Scientist: The target is a Lar family restriction alleviation protein from Eubacteriales, or possibly one domain of it, and the binder is a 68-residue minibinder.

Target sequence: MSTAKELIEAFAKRQHEWHYPCPRCGRDVMDEEPARNAMSRRVNVQVCDDCGTLEAFEDMPGGFQAPLEVWAIMKYPPRWGMPLQLAFVGRDSWSRPVYECGGKYYVDTDPRADRAPSICTKQDNEFDGEPCDPLPPEVEVEFIPCRDTW

Starting design: SNLSEEEFKIVFESVGEFALDNPQFLVPARYMKLVQRTVQTAQERGVDVNDPELLEEVIEEVAEELSQ

Computed backbone of the complex, before any changes:
Amino acid sequence: MSTAKELIEAFAKRQHEWHYPCPRCGRDVMDEEPARNAMSRRVNVQVCDDCGTLEAFEDMPGGFQAPLEVWAIMKYPPRWGMPLQLAFVGRDSWSRPVYECGGKYYVDTDPRADRAPSICTKQDNEFDGEPCDPLPPEVEVEFIPCRDTW
Amino acid sequence: SNLSEEEFKIVFESVGEFALDNPQFLVPARYMKLVQRTVQTAQERGVDVNDPELLEEVIEEVAEELSQ
């Protein structure tokens, strides 16, 4: 069993592997330059500048410190790693856009421009294979060069 | 004050969350005034600060008053 502190410290060891949200507030407001972010007063992890300022106010006389258990990262753990980088490789026999990442084919089954992509793997990793396993919703994707739509 | 220590802590924390979305209040005097006025208003109206929707409405009203 891990305490909130242990979980946040584990995040801190990997915090610079990608551009993650602030672990305290969950907003996408971390500076891309790591040295420009604040260091939390509660645990050895970077937080956004606004959260650093708020922690200073919590430390003033009459203030109260938010416990680690209520930090956003405790409700919404990070999605580790980089987005899947889906490189466009063509359209299958049904005119659906097909992408490749790491030797594996992916297909957008709803490539209409006004609709969110619906990404699945291809059965047996064949270019014209049937769509089979949808990506979990927590997996981010990046389309290279861009999303191919109808 | 009529708020318990635990109720005051709840208000203080909720104002903090509000200020993260409204960073014009992340200035010491403005932040502490927002806390003070929120406590006063909740006491005057008998607001249950354990109801987060009711408390948020109070904070928003007070923040608007302080922005004029």
């Amino acid at each position: 069993m891990s305490t909130a502190k242990e979980l946040i410290e584990a995040f801190a060891k990997r915090q610079h592997e990608w551009h993650y949200p602030c672990p305290r507030c969950g907003r996408d407001v971390m500076d891309e330059e790591p040295a420009r972010n604040a260091m939390s007063r509660r645990v050895n992890v970077q937080v956004c500048d606004d959260c650093g300022t708020l922690e200073a106010f919590e430390d003033m006389p009459g203030g109260f410190q938010a416990p680690l258990e209520v930090w956003a990262i405790m409700k919404y753990p990070p999605r580790w790693g980089m987005p899947l980088q889906l490189a466009f490789v063509g359209r299958d026999s049904w005119s659906r856009p097909v992408y490749e990442c790491g030797g594996k084919y992916y297909v957008d089954t709803d490539p209409r421009a006004d609709r969110a992509p619906s990404i699945c793997t291809k059965q047996d990793n064949e270019f014209d294979g049937e769509p089979c396993d949808p990506l979990p919703p927590e997996v981010e994707v990046e389309f290279i060069p861009c999303r191919d739509t109808w | 004050s009529n708020l318990s220590e635990e109720e005051f802590k709840i208000v203080f924390e909720s104002v903090g969350e509000f200020a993260l979305d409204n960073p014009q209040f992340l200035v010491p005097a403005r932040y502490m005034k927002l806390v003070q006025r929120t406590v006063q208003t909740a006491q005057e109206r008998g607001v249950d600060v354990n109801d987060p929707e009711l408390l948020e409405e109070v904070i928003e009203e007070v923040a608007e008053e302080l922005s004029q």

How does this design sit on the target?

Colleague: All the structures and binding outcomes here are computed, and none is measured. Along the binder's first helix, E5, F8 and K9 gather around target F64, a loop residue, while F12 lies against target E58, G63 and F64. Further along, binder L20 meets target D50, C51 and L54, and binder D21 forms a salt bridge with target R27.

In the binder's loop, L26 touches target D50, T53 and F57. From its second helix, P28 rests on target F57, Y31 on target L54 and F57, and M32 on target M60.

Scientist: With that design as the baseline, what does L20Y+V27W do?

Colleague: It is predicted to diminish binding. Binder L20 sits against target D50, C51 and L54, and V27 in the loop only grazes target F57. With large aromatics at both positions, the mutant has no reliable placement. Crowding is plausible, but neither substitution can be singled out.

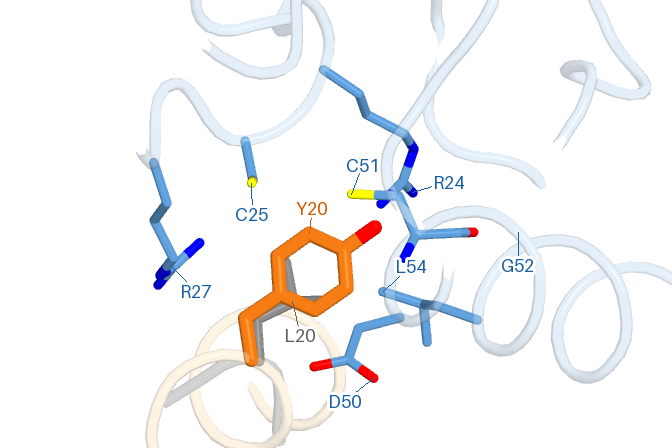
L20Y overlaid on the baseline pose near target D50, C51 and L54, with the old side chain gray, the new one orange and target residues blue. These views use one predicted model apiece and draw its polar contacts as dashes; the text goes by what most predictions agree on, which may be fewer bonds.

Scientist: What about L26I, in the loop?

Colleague: Predicted binding diminishes. The leucine touches target D50, T53 and F57, whereas the isoleucine mutant cannot be placed with confidence. Isoleucine is just as large but branches nearer the backbone, so shape may matter here.

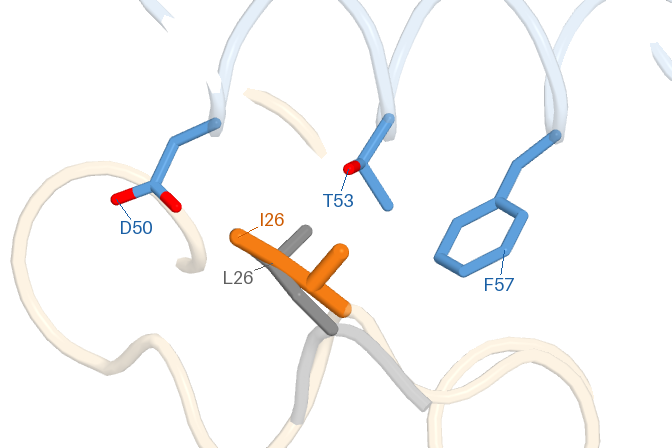
L26I overlaid on the baseline pose, with target D50, T53 and F57.

Scientist: And L20M?

Colleague: This is also expected to diminish binding. Methionine is hydrophobic, but longer and more flexible than leucine, whose compact branch may better fit target D50, C51 and L54. The mutant's position is too uncertain to assign new contacts.

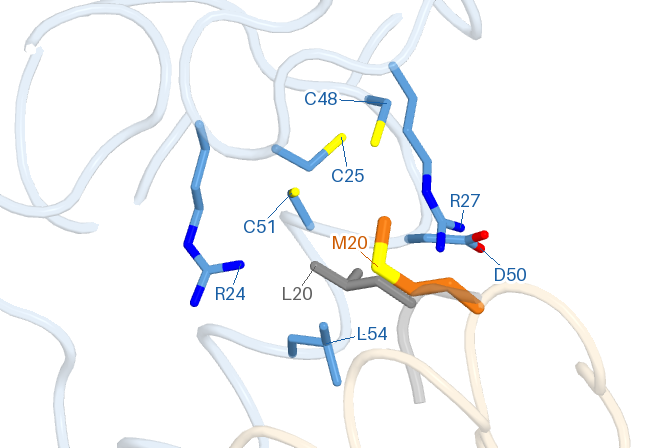
L20M beside target D50, C51 and L54.

Scientist: How does V27I fare?

Colleague: Modelled binding diminishes, and no dependable bound arrangement emerges. The valine only brushes target F57 and isoleucine adds a single carbon, so the contacts don't explain the loss.

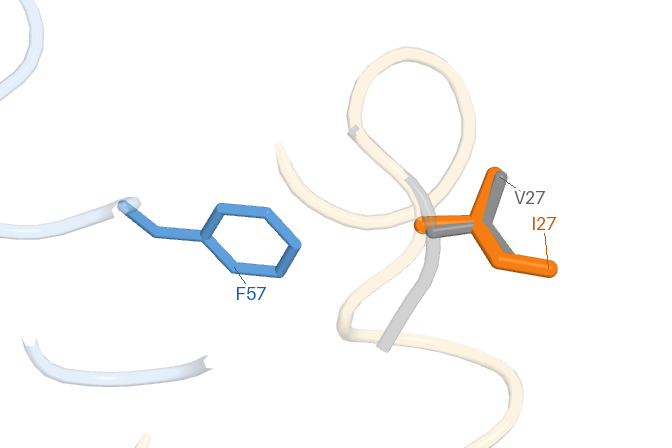
V27I overlaid on the baseline pose, with target F57.

Scientist: What happens with F12L, in the first helix?

Colleague: The substitution is predicted to diminish binding. The phenylalanine lies across target E58, G63 and F64, and with leucine the docking becomes uncertain. Glycine leaves the target backbone accessible, and a flat ring probably covers it better than a smaller, branched group.

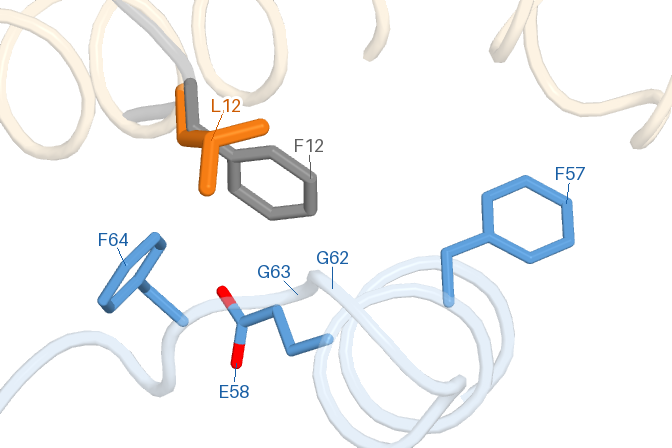
F12L overlaid on the baseline pose, with target E58, G63 and F64.

Scientist: And L26R+Y31F?

Colleague: Together they diminish predicted binding. Binder L26 meets target D50, T53 and F57, and Y31 meets target L54 and F57, but the mutant has no trustworthy pose. It gains a long, charged side chain in the loop and loses a hydroxyl in the second helix, and this pair cannot separate those effects.

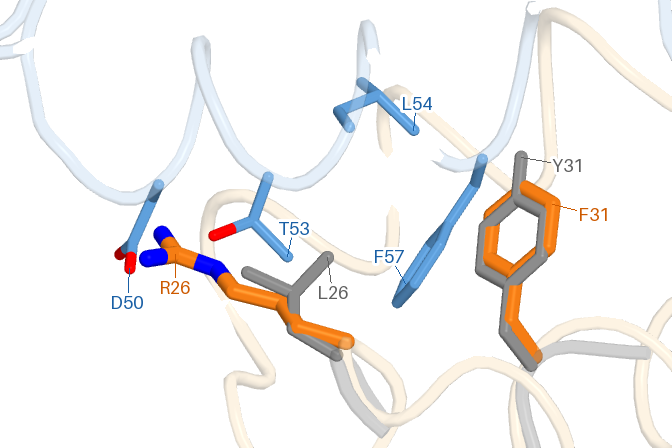
L26R+Y31F overlaid on the baseline pose, with target D50, T53, L54 and F57.

Scientist: What does E5Y do?

Colleague: Binding is expected to diminish. The glutamate, early in the first helix, touches target F64. Tyrosine could in principle stack with that ring, yet the mutant finds no convincing placement, and the contacts give no clear reason.

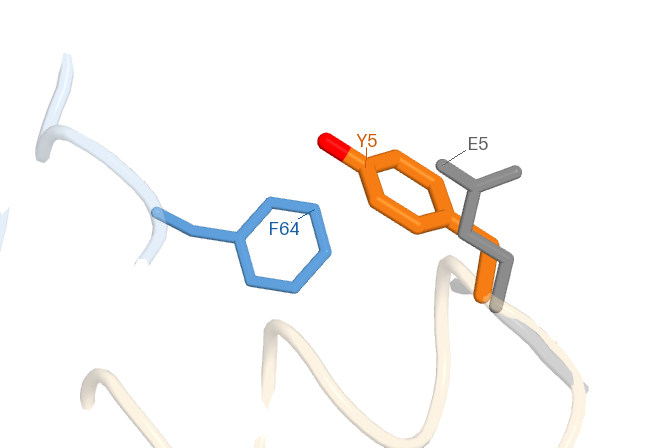
E5Y overlaid on the baseline pose, with target F64.

Scientist: How about F8R+K9R?

Colleague: That pair is predicted to boost binding greatly, and it becomes the baseline. Both first-helix positions touch target F64 before and after, so the gain involves no new partner for them. Arginine's long chain and flat, charged tip can lie favorably against an aromatic ring, which may help. The credit could belong to either substitution or both.

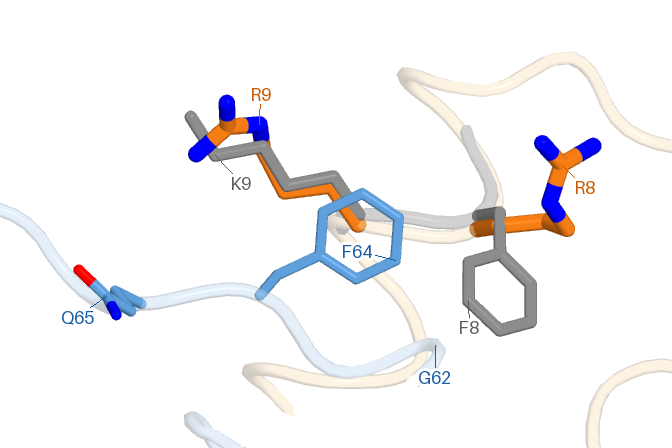
F8R+K9R beside target G62, F64 and Q65.

Scientist: With those arginines in place, what does L20Y+V27W do?

Colleague: It sharply diminishes predicted binding. Binder L20's fit against target D50, C51 and L54 and V27's light touch on target F57 again give way to an uncertain pose. A loss in both backgrounds suggests that at least one of these large rings is hard to accommodate.

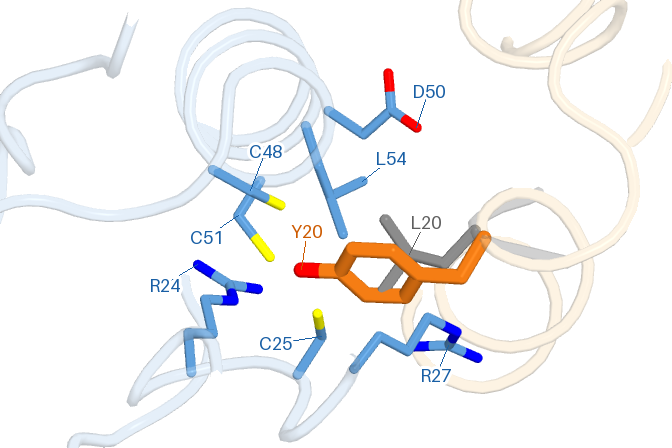
L20Y overlaid on the baseline pose, with target R27, D50, C51 and L54.

Scientist: And F12H?

Colleague: Computed binding diminishes. Histidine still lies against target G63 and F64, but loses the phenylalanine's contact with target E58. Taken with F12L, this suggests that the site favors a ring that is both broad and nonpolar.

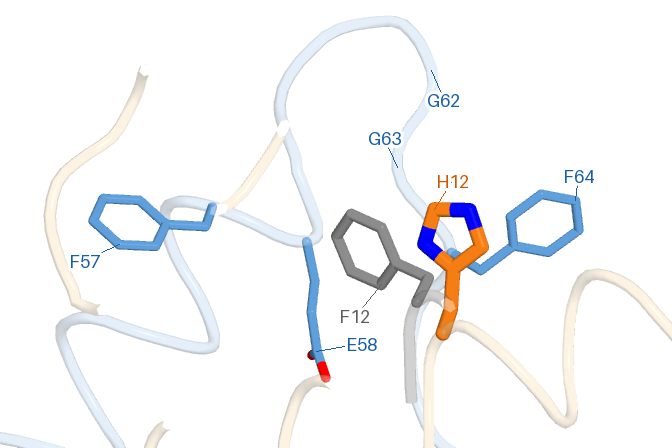
F12H beside target E58, G63 and F64.

Scientist: What about P28F, at the start of the second helix?

Colleague: Predicted binding is essentially unchanged, so the baseline keeps proline. Proline touches target F57, and phenylalanine reaches target M60 as well. Elsewhere, though, binder R8 loses target F64, F12 loses target E58, and L26 loses target F57. The gain and losses may cancel.

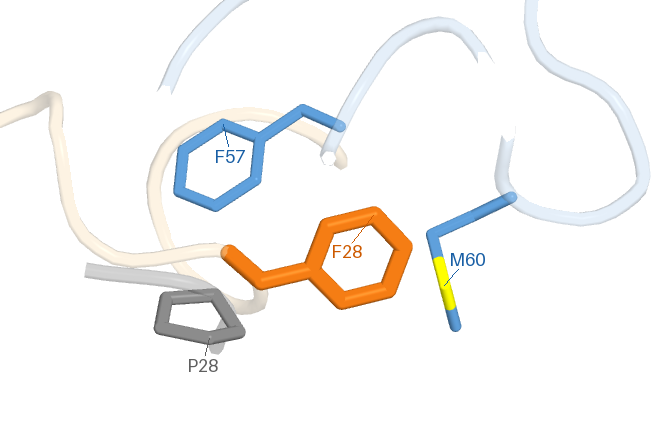
P28F beside target F57 and M60.

Scientist: What does Y31F do by itself?

Colleague: It is predicted to boost binding, and it joins the arginines in the baseline. The ring still rests on target L54 and F57, although binder M32 loses touch with target M60. That hydrophobic patch probably prefers a ring without a hydroxyl, which is costly to remove from water. This casts suspicion on L26R in the earlier pair, though the baseline differs.

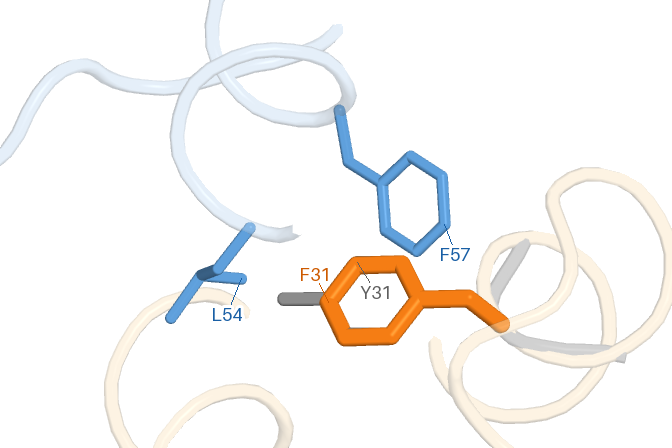
Y31F beside target L54 and F57.

Scientist: How does R8V+L20D compare?

Colleague: Modelled binding is greatly diminished, with no reliable docking. Valine lacks the reach of binder R8, which touches target F64. Aspartate puts a negative charge where L20 meets target C51, L54 and the acidic D50. Repulsion and lost hydrophobic contact are plausible, but either substitution could contribute.

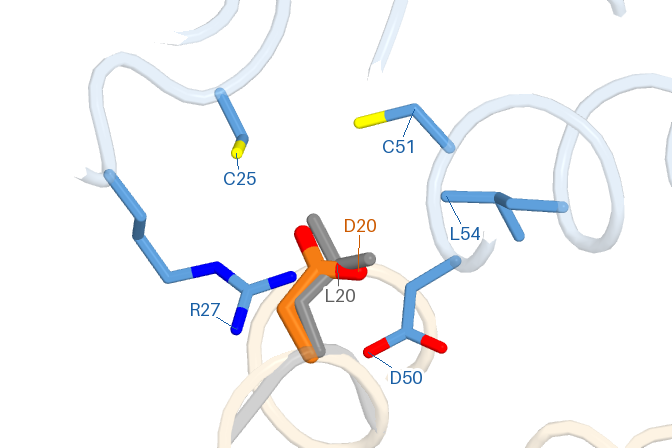
L20D overlaid on the baseline pose, with target D50, C51 and L54.

Scientist: And D21S?

Colleague: Expected binding stays about level, and the baseline keeps aspartate. In this baseline, binder D21 only skims target R27, and serine makes no lasting target contact. The salt bridge seen in the starting design therefore seems dispensable here.

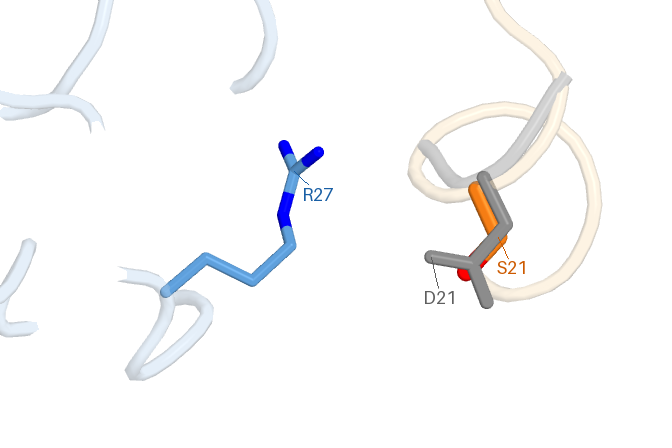
D21S near target R27.

Scientist: What happens with F12D+L26D?

Colleague: The pair is predicted to diminish binding severely. Binder F12 covers target E58, G63 and F64, and L26 now touches target D50 and F57, while the mutant has no settled position. Each substitution swaps a hydrophobic group for a short acid near a target acid, so either could lose contact and add repulsion.

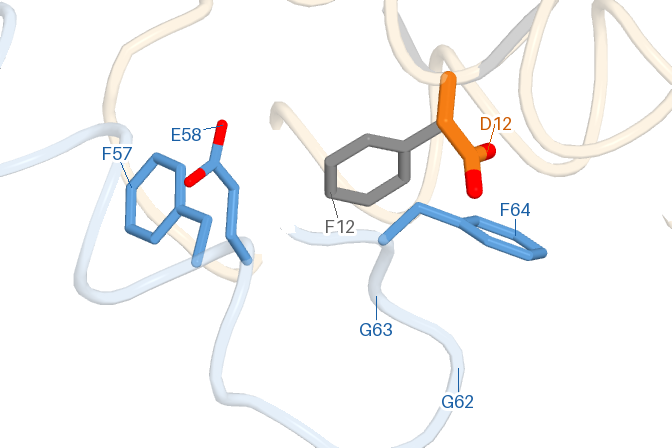
F12D overlaid on the baseline pose, with target E58, G63 and F64.

Scientist: What about E13L+P28F?

Colleague: Predicted binding gets a boost, and both enter the baseline. In the first helix, E13 only grazes target P67, whereas leucine lies against target F64 and A66. Binder F28 again extends proline's contact with target F57 to target M60, and binder R8 loses target F64. Added hydrophobic contact probably outweighs that loss. P28F alone is neutral on an earlier baseline, which hints at a role for L13, but no mutant isolates it.

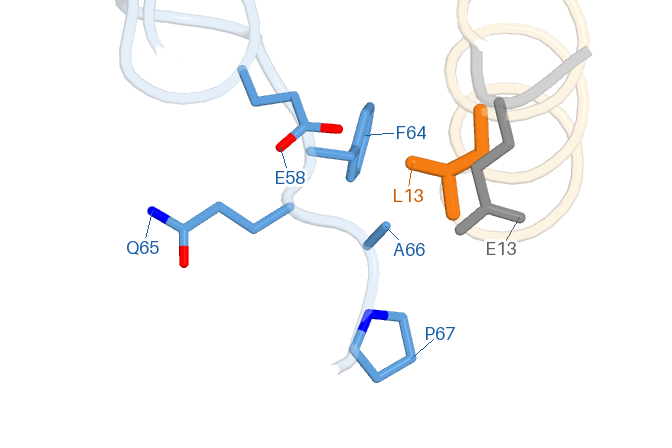
E13L beside target F64, A66 and P67.

Scientist: And R9W+L26Y?

Colleague: This mutant is expected to diminish binding steeply, so the baseline stands. Binder R9 touches target F64 and L26 touches target D50, but the new rings' contacts cannot be assigned with confidence. Tryptophan may forfeit a favorable meeting of charge and ring, or tyrosine may fit the loop position poorly.

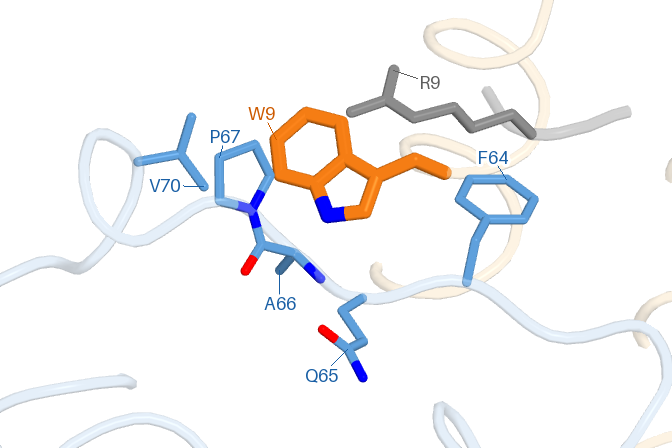
R9W overlaid on the baseline pose, with target F64, Q65 and A66.

Scientist: Which design is best overall?

Colleague: The one carrying F8R+K9R+E13L+P28F+Y31F. It is predicted to bind far better than the start, and its interface is modelled with confidence.

Final design: SNLSEEERRIVFLSVGEFALDNPQFLVFARFMKLVQRTVQTAQERGVDVNDPELLEEVIEEVAEELSQ

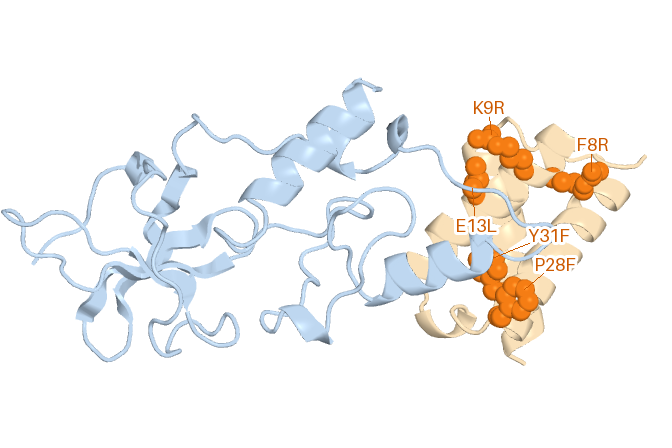
The whole final complex, with the target pale blue, the binder pale orange and the side chains that differ from the start as orange spheres.

Scientist: So what does this target want from a binder?

Colleague: The predictions favor covering two largely hydrophobic patches. Target F64 is surrounded by binder E5, R9, F12 and L13. Position 12 does better with phenylalanine than with leucine or histidine, and position 5 with glutamate than with tyrosine. Arginines at 8 and 9 are favored as a pair, although only R9 keeps its contact in the final design.

The patch formed by target L54, F57 and M60 takes nonpolar rings: binder F31, which helps as a single substitution, and F28, favored together with L13. Nearby, leucine is the preferred residue among those tried at binder positions 20 and 26, both against target D50. Binder D21 bridges to target R27 in the final model, but seems to matter less.

The predictions argue against reshaping those leucines or enlarging binder V27, even conservatively. On the evidence of paired substitutions only, they also discourage acids at binder positions 12, 20 and 26, and bulky aromatics at 9, 20 and 26.